# Antibody Fv mutants against an HPt domain-containing protein

The target was an HPt domain-containing protein from Desulfosporosinus.

Target sequence: MNFTCRYDLKGFSNELGLPLKDMADLFSELIKEIKGELLEARNVLETRNLESLKQINHNIKGISANYRILDLYEQSCQISNALKISCDNQTLQSLFDNLFLTFESAVQEIIAFFAHEGIDISQ

Starting Fv, numbered sequentially along each chain: VH: QVQLVQSGAEVKKPGASVKVSCKGSGYRLNHLGIHWVRQAPGQRLEWIGEIIIVVKKGKYNQKFKGRVTLTVDISASTAYMELSSLRSEDTAVYYCARVPRSSPDGAGIWGQGTLVTVSS VL: DVVMTQSPLSLPVTPGEPASISCRSSQSLLHELFGTLLNWYLQKPGQSPQLLIYGASNRASGVPDRFSGSGSGTDFTLKISRVEAEDVGVYYCMQGLGSRLTFGQGTKVEIK

Predicted complex (target, then binder):
Amino acid sequence: MNFTCRYDLKGFSNELGLPLKDMADLFSELIKEIKGELLEARNVLETRNLESLKQINHNIKGISANYRILDLYEQSCQISNALKISCDNQTLQSLFDNLFLTFESAVQEIIAFFAHEGIDISQ
Amino acid sequence: QVQLVQSGAEVKKPGASVKVSCKGSGYRLNHLGIHWVRQAPGQRLEWIGEIIIVVKKGKYNQKFKGRVTLTVDISASTAYMELSSLRSEDTAVYYCARVPRSSPDGAGIWGQGTLVTVSS
Amino acid sequence: DVVMTQSPLSLPVTPGEPASISCRSSQSLLHELFGTLLNWYLQKPGQSPQLLIYGASNRASGVPDRFSGSGSGTDFTLKISRVEAEDVGVYYCMQGLGSRLTFGQGTKVEIK
């Protein structure tokens, strides 16, 4: 069975003109940053700080778009819409939980892609 | 508030080098890098290159290859553009910018510009 | 390289009246996922460029609704529904396809 990844990391590497080894460093930092933002979102939801949630989501959305992690980007767009209409906390919690699950799945795919290319990416 | 603040105007002789700084209010991965653009008097905006911050790698317009070096000091939140072997046609205002390539929010932030004058 | 061509290059306007600026690219700016990667900037006298429109049609934050963008593929238009004195300056279209940016020649808008 041929290896597949739902993210076009090789195409993105070519677009940037960066070898895959440099791309691995880039994605390692991306993973750390998004994980930190998602953990902060959990705290912010408990304290109902909507302005912090908007900033957290804006950061994840920008990273996801620029690094071609498209399912995260799409879910971040849904959260942007929910925040624009001042959605209740239960709905926001569910959206961020989905975002977290998608992030964990994306991390596994990214790690597997680099492993297939012979590059160990740190967690 | 995110801002890009550039170093002051420079006057240089032909053959010299210039290094322009661009200080930001922090580094964020939701922006891929810092672009450098120049504008000679009466001319259109011209792209010089992009420094991709996390990996500190520059991408350059072929026109400037060999004469321009883009660097970044992440701890100081400062990007640099150095242009060597200056000629009179390098007289221009030089801008740094965060130009979101694929951000749907479209938040583009430009520095105030640095006038570089190359004259005898 | 993607060549960006603007018209007109000079646009004298009367306050309160509409204005329209055209931008044409040498190849399609449509990205399969993110839509059209075409931005419009205004450079007011003595200032750096400021983003007006991204993605061909989306207003940037804080931009008045009298500014609108349209177009797809290779042909794009910026419209100002009613020009105000503060709208004077040079308008640029810019393509962001790939990592390399290219700009139109600029359109100088001034009050006559």

All structures and effects described here were predicted by a model, and none was checked by experiment.

## VH Ser32 and VL Asn96

The first mutant had serine in place of VH Leu32, which lay against target Leu16 and Tyr67, and asparagine in place of VL Gly96, which had no steady contact. Predicted affinity fell. No reliable complex emerged, though serine may have been too small and polar for that hydrophobic patch.

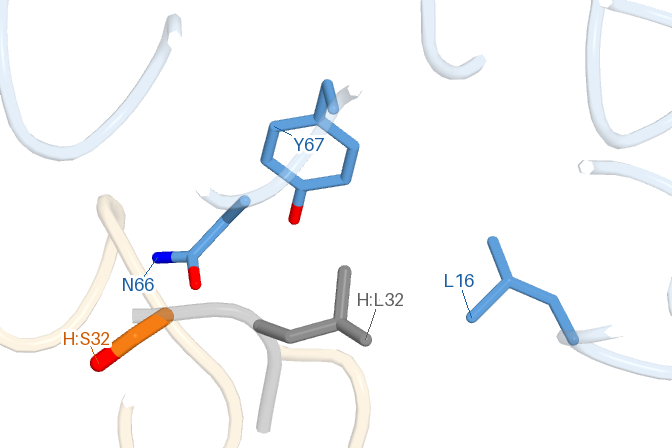
Serine (orange) in place of VH Leu32 (gray), with target Leu16, Asn66 and Tyr67 (blue). Only one of the repeated predictions is pictured each time, with dashes for its possible hydrogen bonds; the text goes by what most predictions agree on, which may be fewer bonds.

## VH Thr57 and VL Ala98

Threonine replaced VH Lys57, which touched target Leu18 and formed a salt bridge with Asp22, and alanine replaced VL Gly98, which grazed target Glu15. The pair was predicted to be damaging. The binding geometry was uncertain, but threonine cannot supply the bridge's positive charge.

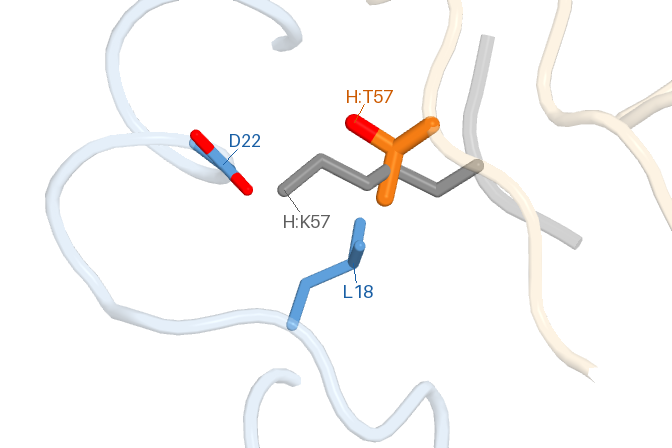
Threonine in place of VH Lys57, with target Leu18 and Asp22.

## VH Thr31 and Asn101

This mutant put threonine in place of VH His31, which brushed target Asn66, and asparagine in place of VH Arg101, which paired with target Glu15 but lay near Arg68. Predicted affinity was essentially unchanged, and the parent sequence stayed. Both new residues only grazed target Asn66. Losing the salt bridge may have been offset by relieving repulsion between the arginines.

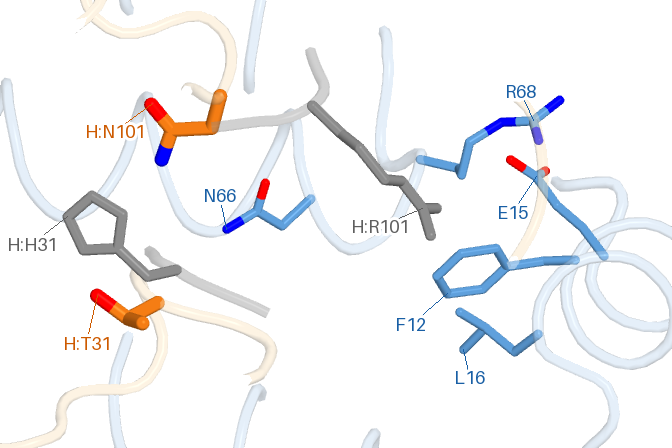
Asparagine and threonine in place of VH Arg101 and His31, with target Glu15, Asn66 and Arg68.

## VH Leu28 and Ala57

Leucine replaced VH Arg28, which lightly touched target Glu37 and Asn59, and alanine replaced VH Lys57, the partner of target Asp22. The mutant was inferior by the score. It could not be placed confidently, but removing two positive charges plausibly weakened attraction to this acidic surface.

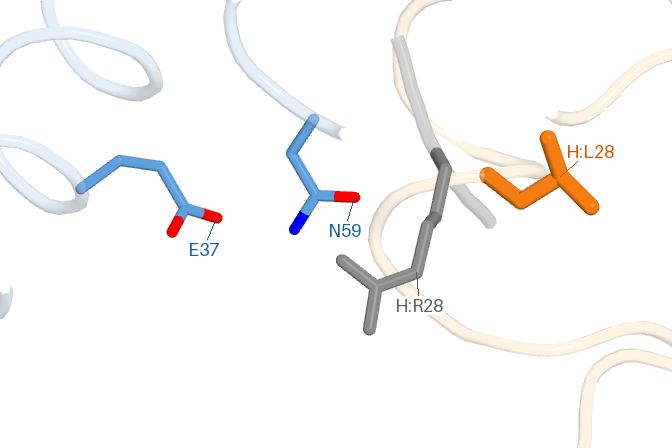
Leucine in place of VH Arg28, with target Glu37 and Asn59.

## VH Gln30 and Lys54

Glutamine replaced VH Asn30, which contacted target Asn59, Gly62, Ile63 and Asn66, and lysine replaced VH Val54, which rested on target Leu26 and Glu29. Predicted affinity fell, leaving no dependable structure. Either longer side chain might have crowded the target's helices.

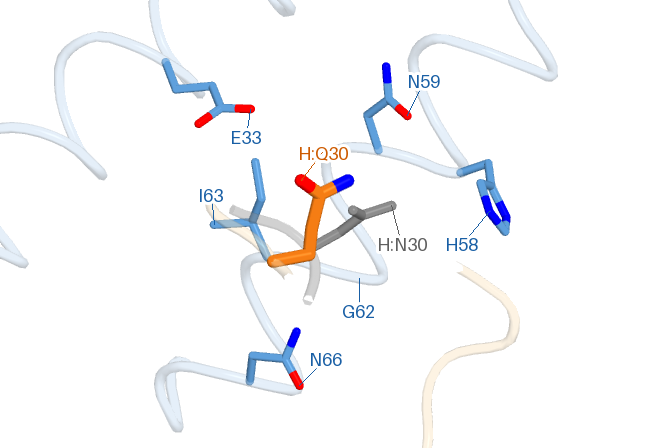
Glutamine in place of VH Asn30, with target Asn59, Gly62, Ile63 and Asn66.

## VH Tyr29 and Asn57

Tyrosine took the place of VH Leu29, which sat against target Glu29, Glu33 and Ile63, and asparagine that of the salt-bridging VH Lys57. Together they were predicted to be damaging. Without a trustworthy complex, added bulk and lost charge both remained possible causes.

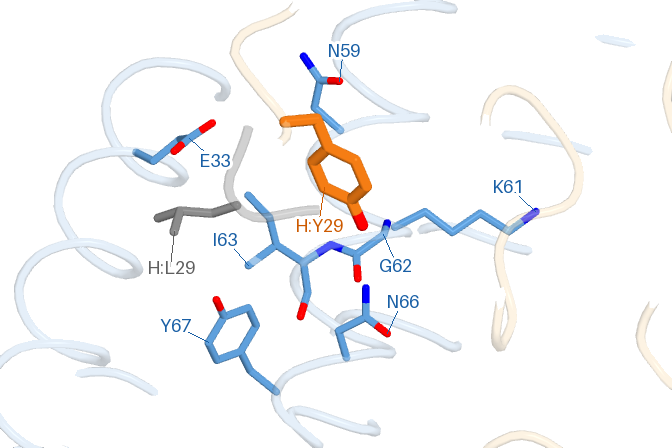
Tyrosine in place of VH Leu29, overlaid on the parent's pose, with target Glu33, Ile63 and Tyr67.

## VH Tyr29, Tyr59 and Glu104

Tyrosine in place of VH Leu29 returned, with tyrosine in place of VH Lys59 and glutamate in place of VH Pro104. The lysine had hydrogen-bonded to the backbone of target Leu16, and the proline had touched target Lys61. By the score this mutant was inferior. Its contacts were unresolved, so no single mutation could be blamed.

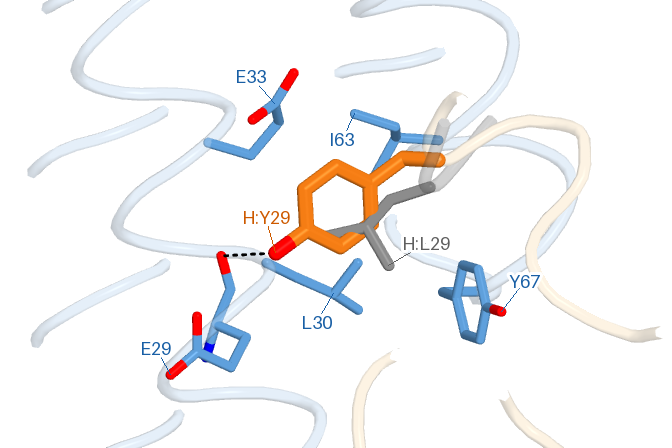
Tyrosine in place of VH Leu29, with target Glu29, Glu33 and Ile63.

## VH Phe31 and Ile55

Phenylalanine replaced VH His31, which scarcely reached target Asn66, and isoleucine replaced VH Val55, which lay on target Leu18, Asp22 and Leu26. Predicted affinity rose, and this became the parent sequence.

VH Phe31 settled against target Leu30, Glu33, Ile63 and Tyr67, with a backbone hydrogen bond to Tyr67, while VH Ile55 met target Asp25 and Leu26. VH residues 29, 30 and 32 lost some packing. Covering a largely hydrophobic patch with an aromatic ring probably outweighed that loss, although neither mutation was tried alone.

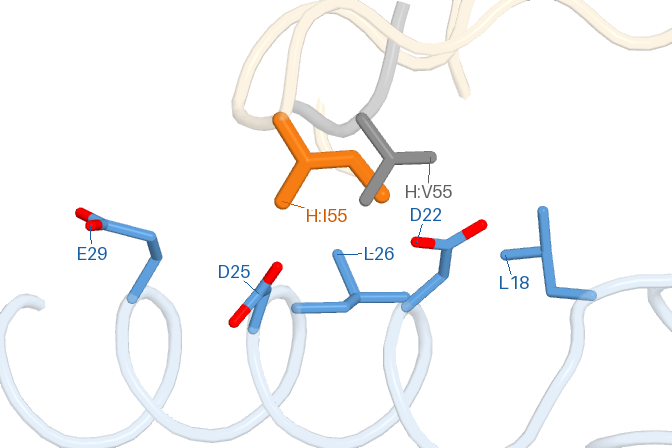
Isoleucine in place of VH Val55, with target Leu18, Asp22, Asp25 and Leu26.

## VH Tyr32, Val55 and Tyr101

Tyrosines replaced VH Leu32 and Arg101, which now touched target Asn66 and Leu16 respectively, and valine replaced VH Ile55 on target Asp25 and Leu26. The mutations were predicted to be tolerated, with no clear gain, and were not kept. VH Val55 held the same contacts, suggesting that either branched residue fitted. VH Tyr101 lay against target Leu16 and Tyr67, perhaps compensating for the merely glancing contacts of VH Tyr32.

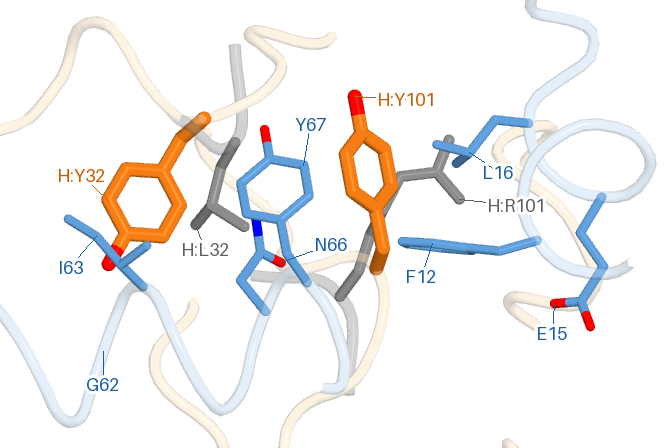
Tyrosines in place of VH Arg101 and Leu32, with target Leu16, Asn66 and Tyr67.

## VH Pro55 and Ala104, VL Ala99

Proline replaced VH Ile55, beside target Asp25 and Leu26. Alanines replaced VH Pro104, now against target Tyr73, and VL Ser99, whose backbone hydrogen-bonded to that of target Glu15. Predicted affinity fell. No convincing pose was found; adding one proline and removing another may have reshaped both VH loops.

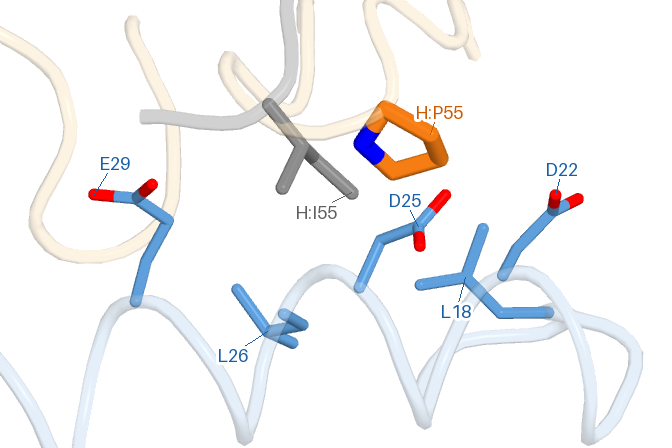
Proline in place of VH Ile55, with target Asp25 and Leu26.

## VH Leu104 and VL Phe37

This mutant had leucine in place of VH Pro104, the neighbor of target Tyr73, and phenylalanine in place of VL Leu37, which lacked a steady contact. It was superior by the score, and both mutations were carried forward.

VH Leu104 stayed on target Tyr73, VL Phe37 reached target Arg68, and VH Asp105 gained a hydrogen bond to target Asn66. Aromatic rings pair well with arginine, and removing proline may have let the loop adjust; either could have contributed.

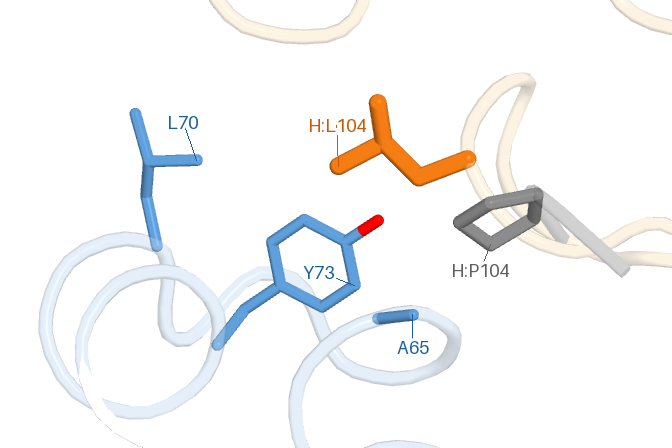
Leucine in place of VH Pro104, with target Ala65, Leu70 and Tyr73.

## VH His55 and Phe104

Histidine replaced VH Ile55, on target Asp25 and Leu26, and phenylalanine replaced VH Leu104, on target Tyr73. Predicted affinity fell sharply. The complex could not be modelled reliably, but a rigid ring may have fitted poorly at one or both sites.

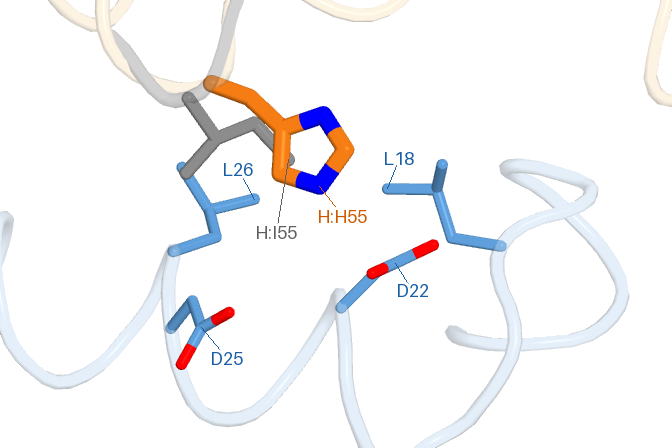
Histidine in place of VH Ile55, with target Asp22, Asp25 and Leu26.

## VH Thr57 and VL Val37

Threonine went in place of VH Lys57, bridged to target Asp22, and valine in place of VL Phe37, against target Arg68. This was predicted to be severely damaging. The threonine only skimmed target Leu18 and Asp22, and the valine made no steady contact. A new hydrogen bond from VL His31 to target Arg68 apparently could not offset these losses.

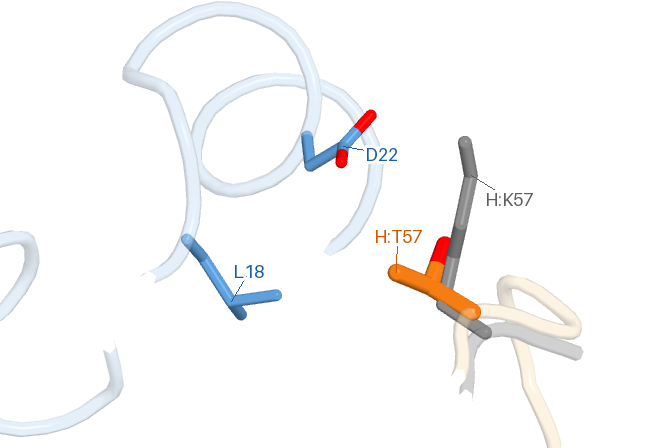
Threonine in place of VH Lys57, with target Leu18 and Asp22.

## VH Leu55 and Ile104, VL Asn98

Leucine replaced VH Ile55, on target Asp25 and Leu26; isoleucine replaced VH Leu104, on target Tyr73; and asparagine replaced VL Gly98, near target Glu15. The mutant was inferior by the score. Those contacts survived and VH Ile104 added target Ala65, but VH Asp105 lost its hydrogen bond to target Asn66. Altered branching may have shifted the loop.

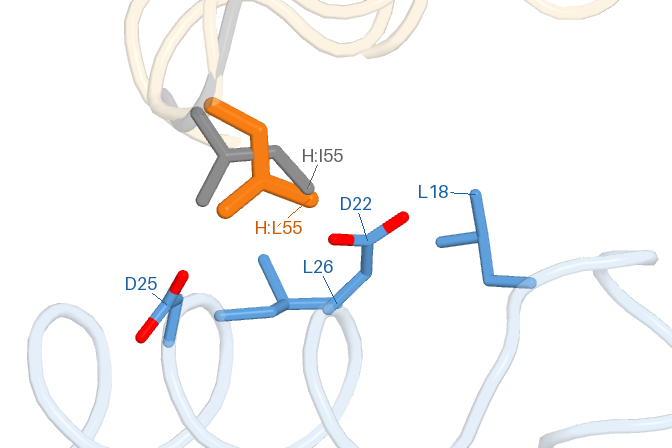
Leucine in place of VH Ile55, with target Asp25 and Leu26.

## VH Ala34 and Asp107, VL Tyr34

Alanine replaced VH Ile34 and aspartate replaced VH Ala107, neither of which had a steady target contact. Tyrosine replaced VL Phe34, which lay on target Arg68 and Leu70. The combination was predicted to be advantageous and became the parent sequence.

VH Asp107 hydrogen-bonded to target His58, VL Tyr34 kept the ring's contacts, and VH Ala34 still had none. VH Arg101 gained a hydrogen bond to target Tyr67, and VH Ser102 packed against target Ala65. The added polar contacts were a plausible cause, though no mutation was isolated.

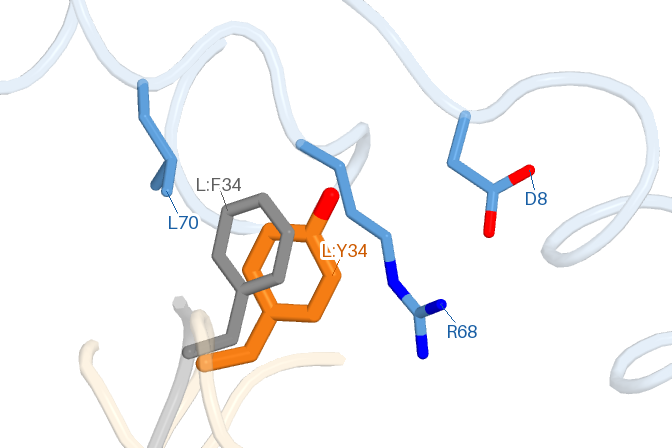
Tyrosine in place of VL Phe34, with target Asp8, Arg68 and Leu70.

## VH Ser27, Asn57 and Leu100

Serine replaced VH Tyr27, against target His58 and Asn59; asparagine replaced VH Lys57, paired with target Asp22; and leucine replaced VH Pro100, which grazed target Asn66. Predicted affinity fell steeply. VH Ser27 and Leu100 made no steady contact, and VH Asn57 touched target Leu18 without a salt bridge. VH Phe31, Lys59 and Arg101 also lost interactions, suggesting that the disruption spread.

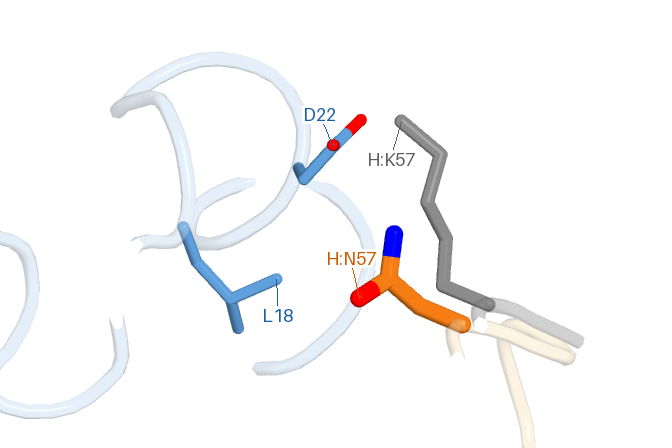
Asparagine in place of VH Lys57, with target Leu18 and Asp22.

## The resulting Fv

The best design combined VH Phe31, Ala34, Ile55, Leu104 and Asp107 with VL Tyr34 and Phe37. It was far superior to the start by the score, with a confidently predicted interface.

Final sequence: VH: QVQLVQSGAEVKKPGASVKVSCKGSGYRLNFLGAHWVRQAPGQRLEWIGEIIIVIKKGKYNQKFKGRVTLTVDISASTAYMELSSLRSEDTAVYYCARVPRSSLDGDGIWGQGTLVTVSS VL: DVVMTQSPLSLPVTPGEPASISCRSSQSLLHELYGTFLNWYLQKPGQSPQLLIYGASNRASGVPDRFSGSGSGTDFTLKISRVEAEDVGVYYCMQGLGSRLTFGQGTKVEIK

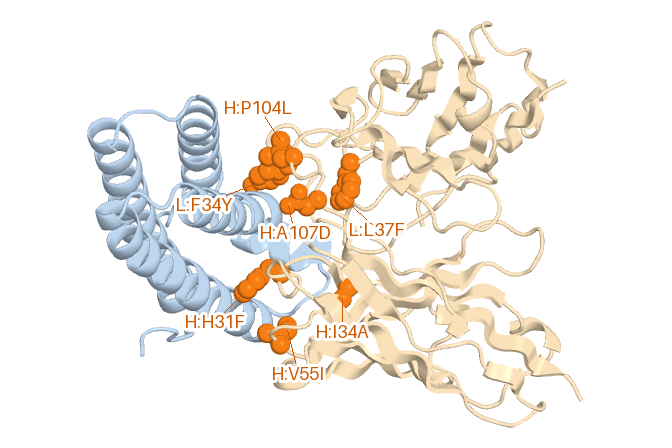
The final complex, with the target pale blue, the Fv pale orange and the mutated side chains as orange spheres.

## What the predictions favored

The predictions favored aromatic rings at VH 31 against target Leu30, Ile63 and Tyr67, at VH 27 against target His58 and Asn59, and at VL 34 and 37 beside target Arg68. Aliphatic residues suited the other packing sites: isoleucine or valine at VH 55 on target Leu26, and leucine at VH 104 on target Tyr73. The favored polar network joined VH Lys57 to target Asp22, VH Lys59 to the target Leu16 backbone, and VH Asp105 and Asp107 to target Asn66 and His58 respectively.

Because mutations always came in groups, the cautions remained inferences. The predictions argued against proline or histidine at VH 55, phenylalanine at VH 104, and small residues at VH 27 or VL 37. Most consistently, they favored keeping the positive charge at VH 57, since predicted affinity fell in every mutant that removed it.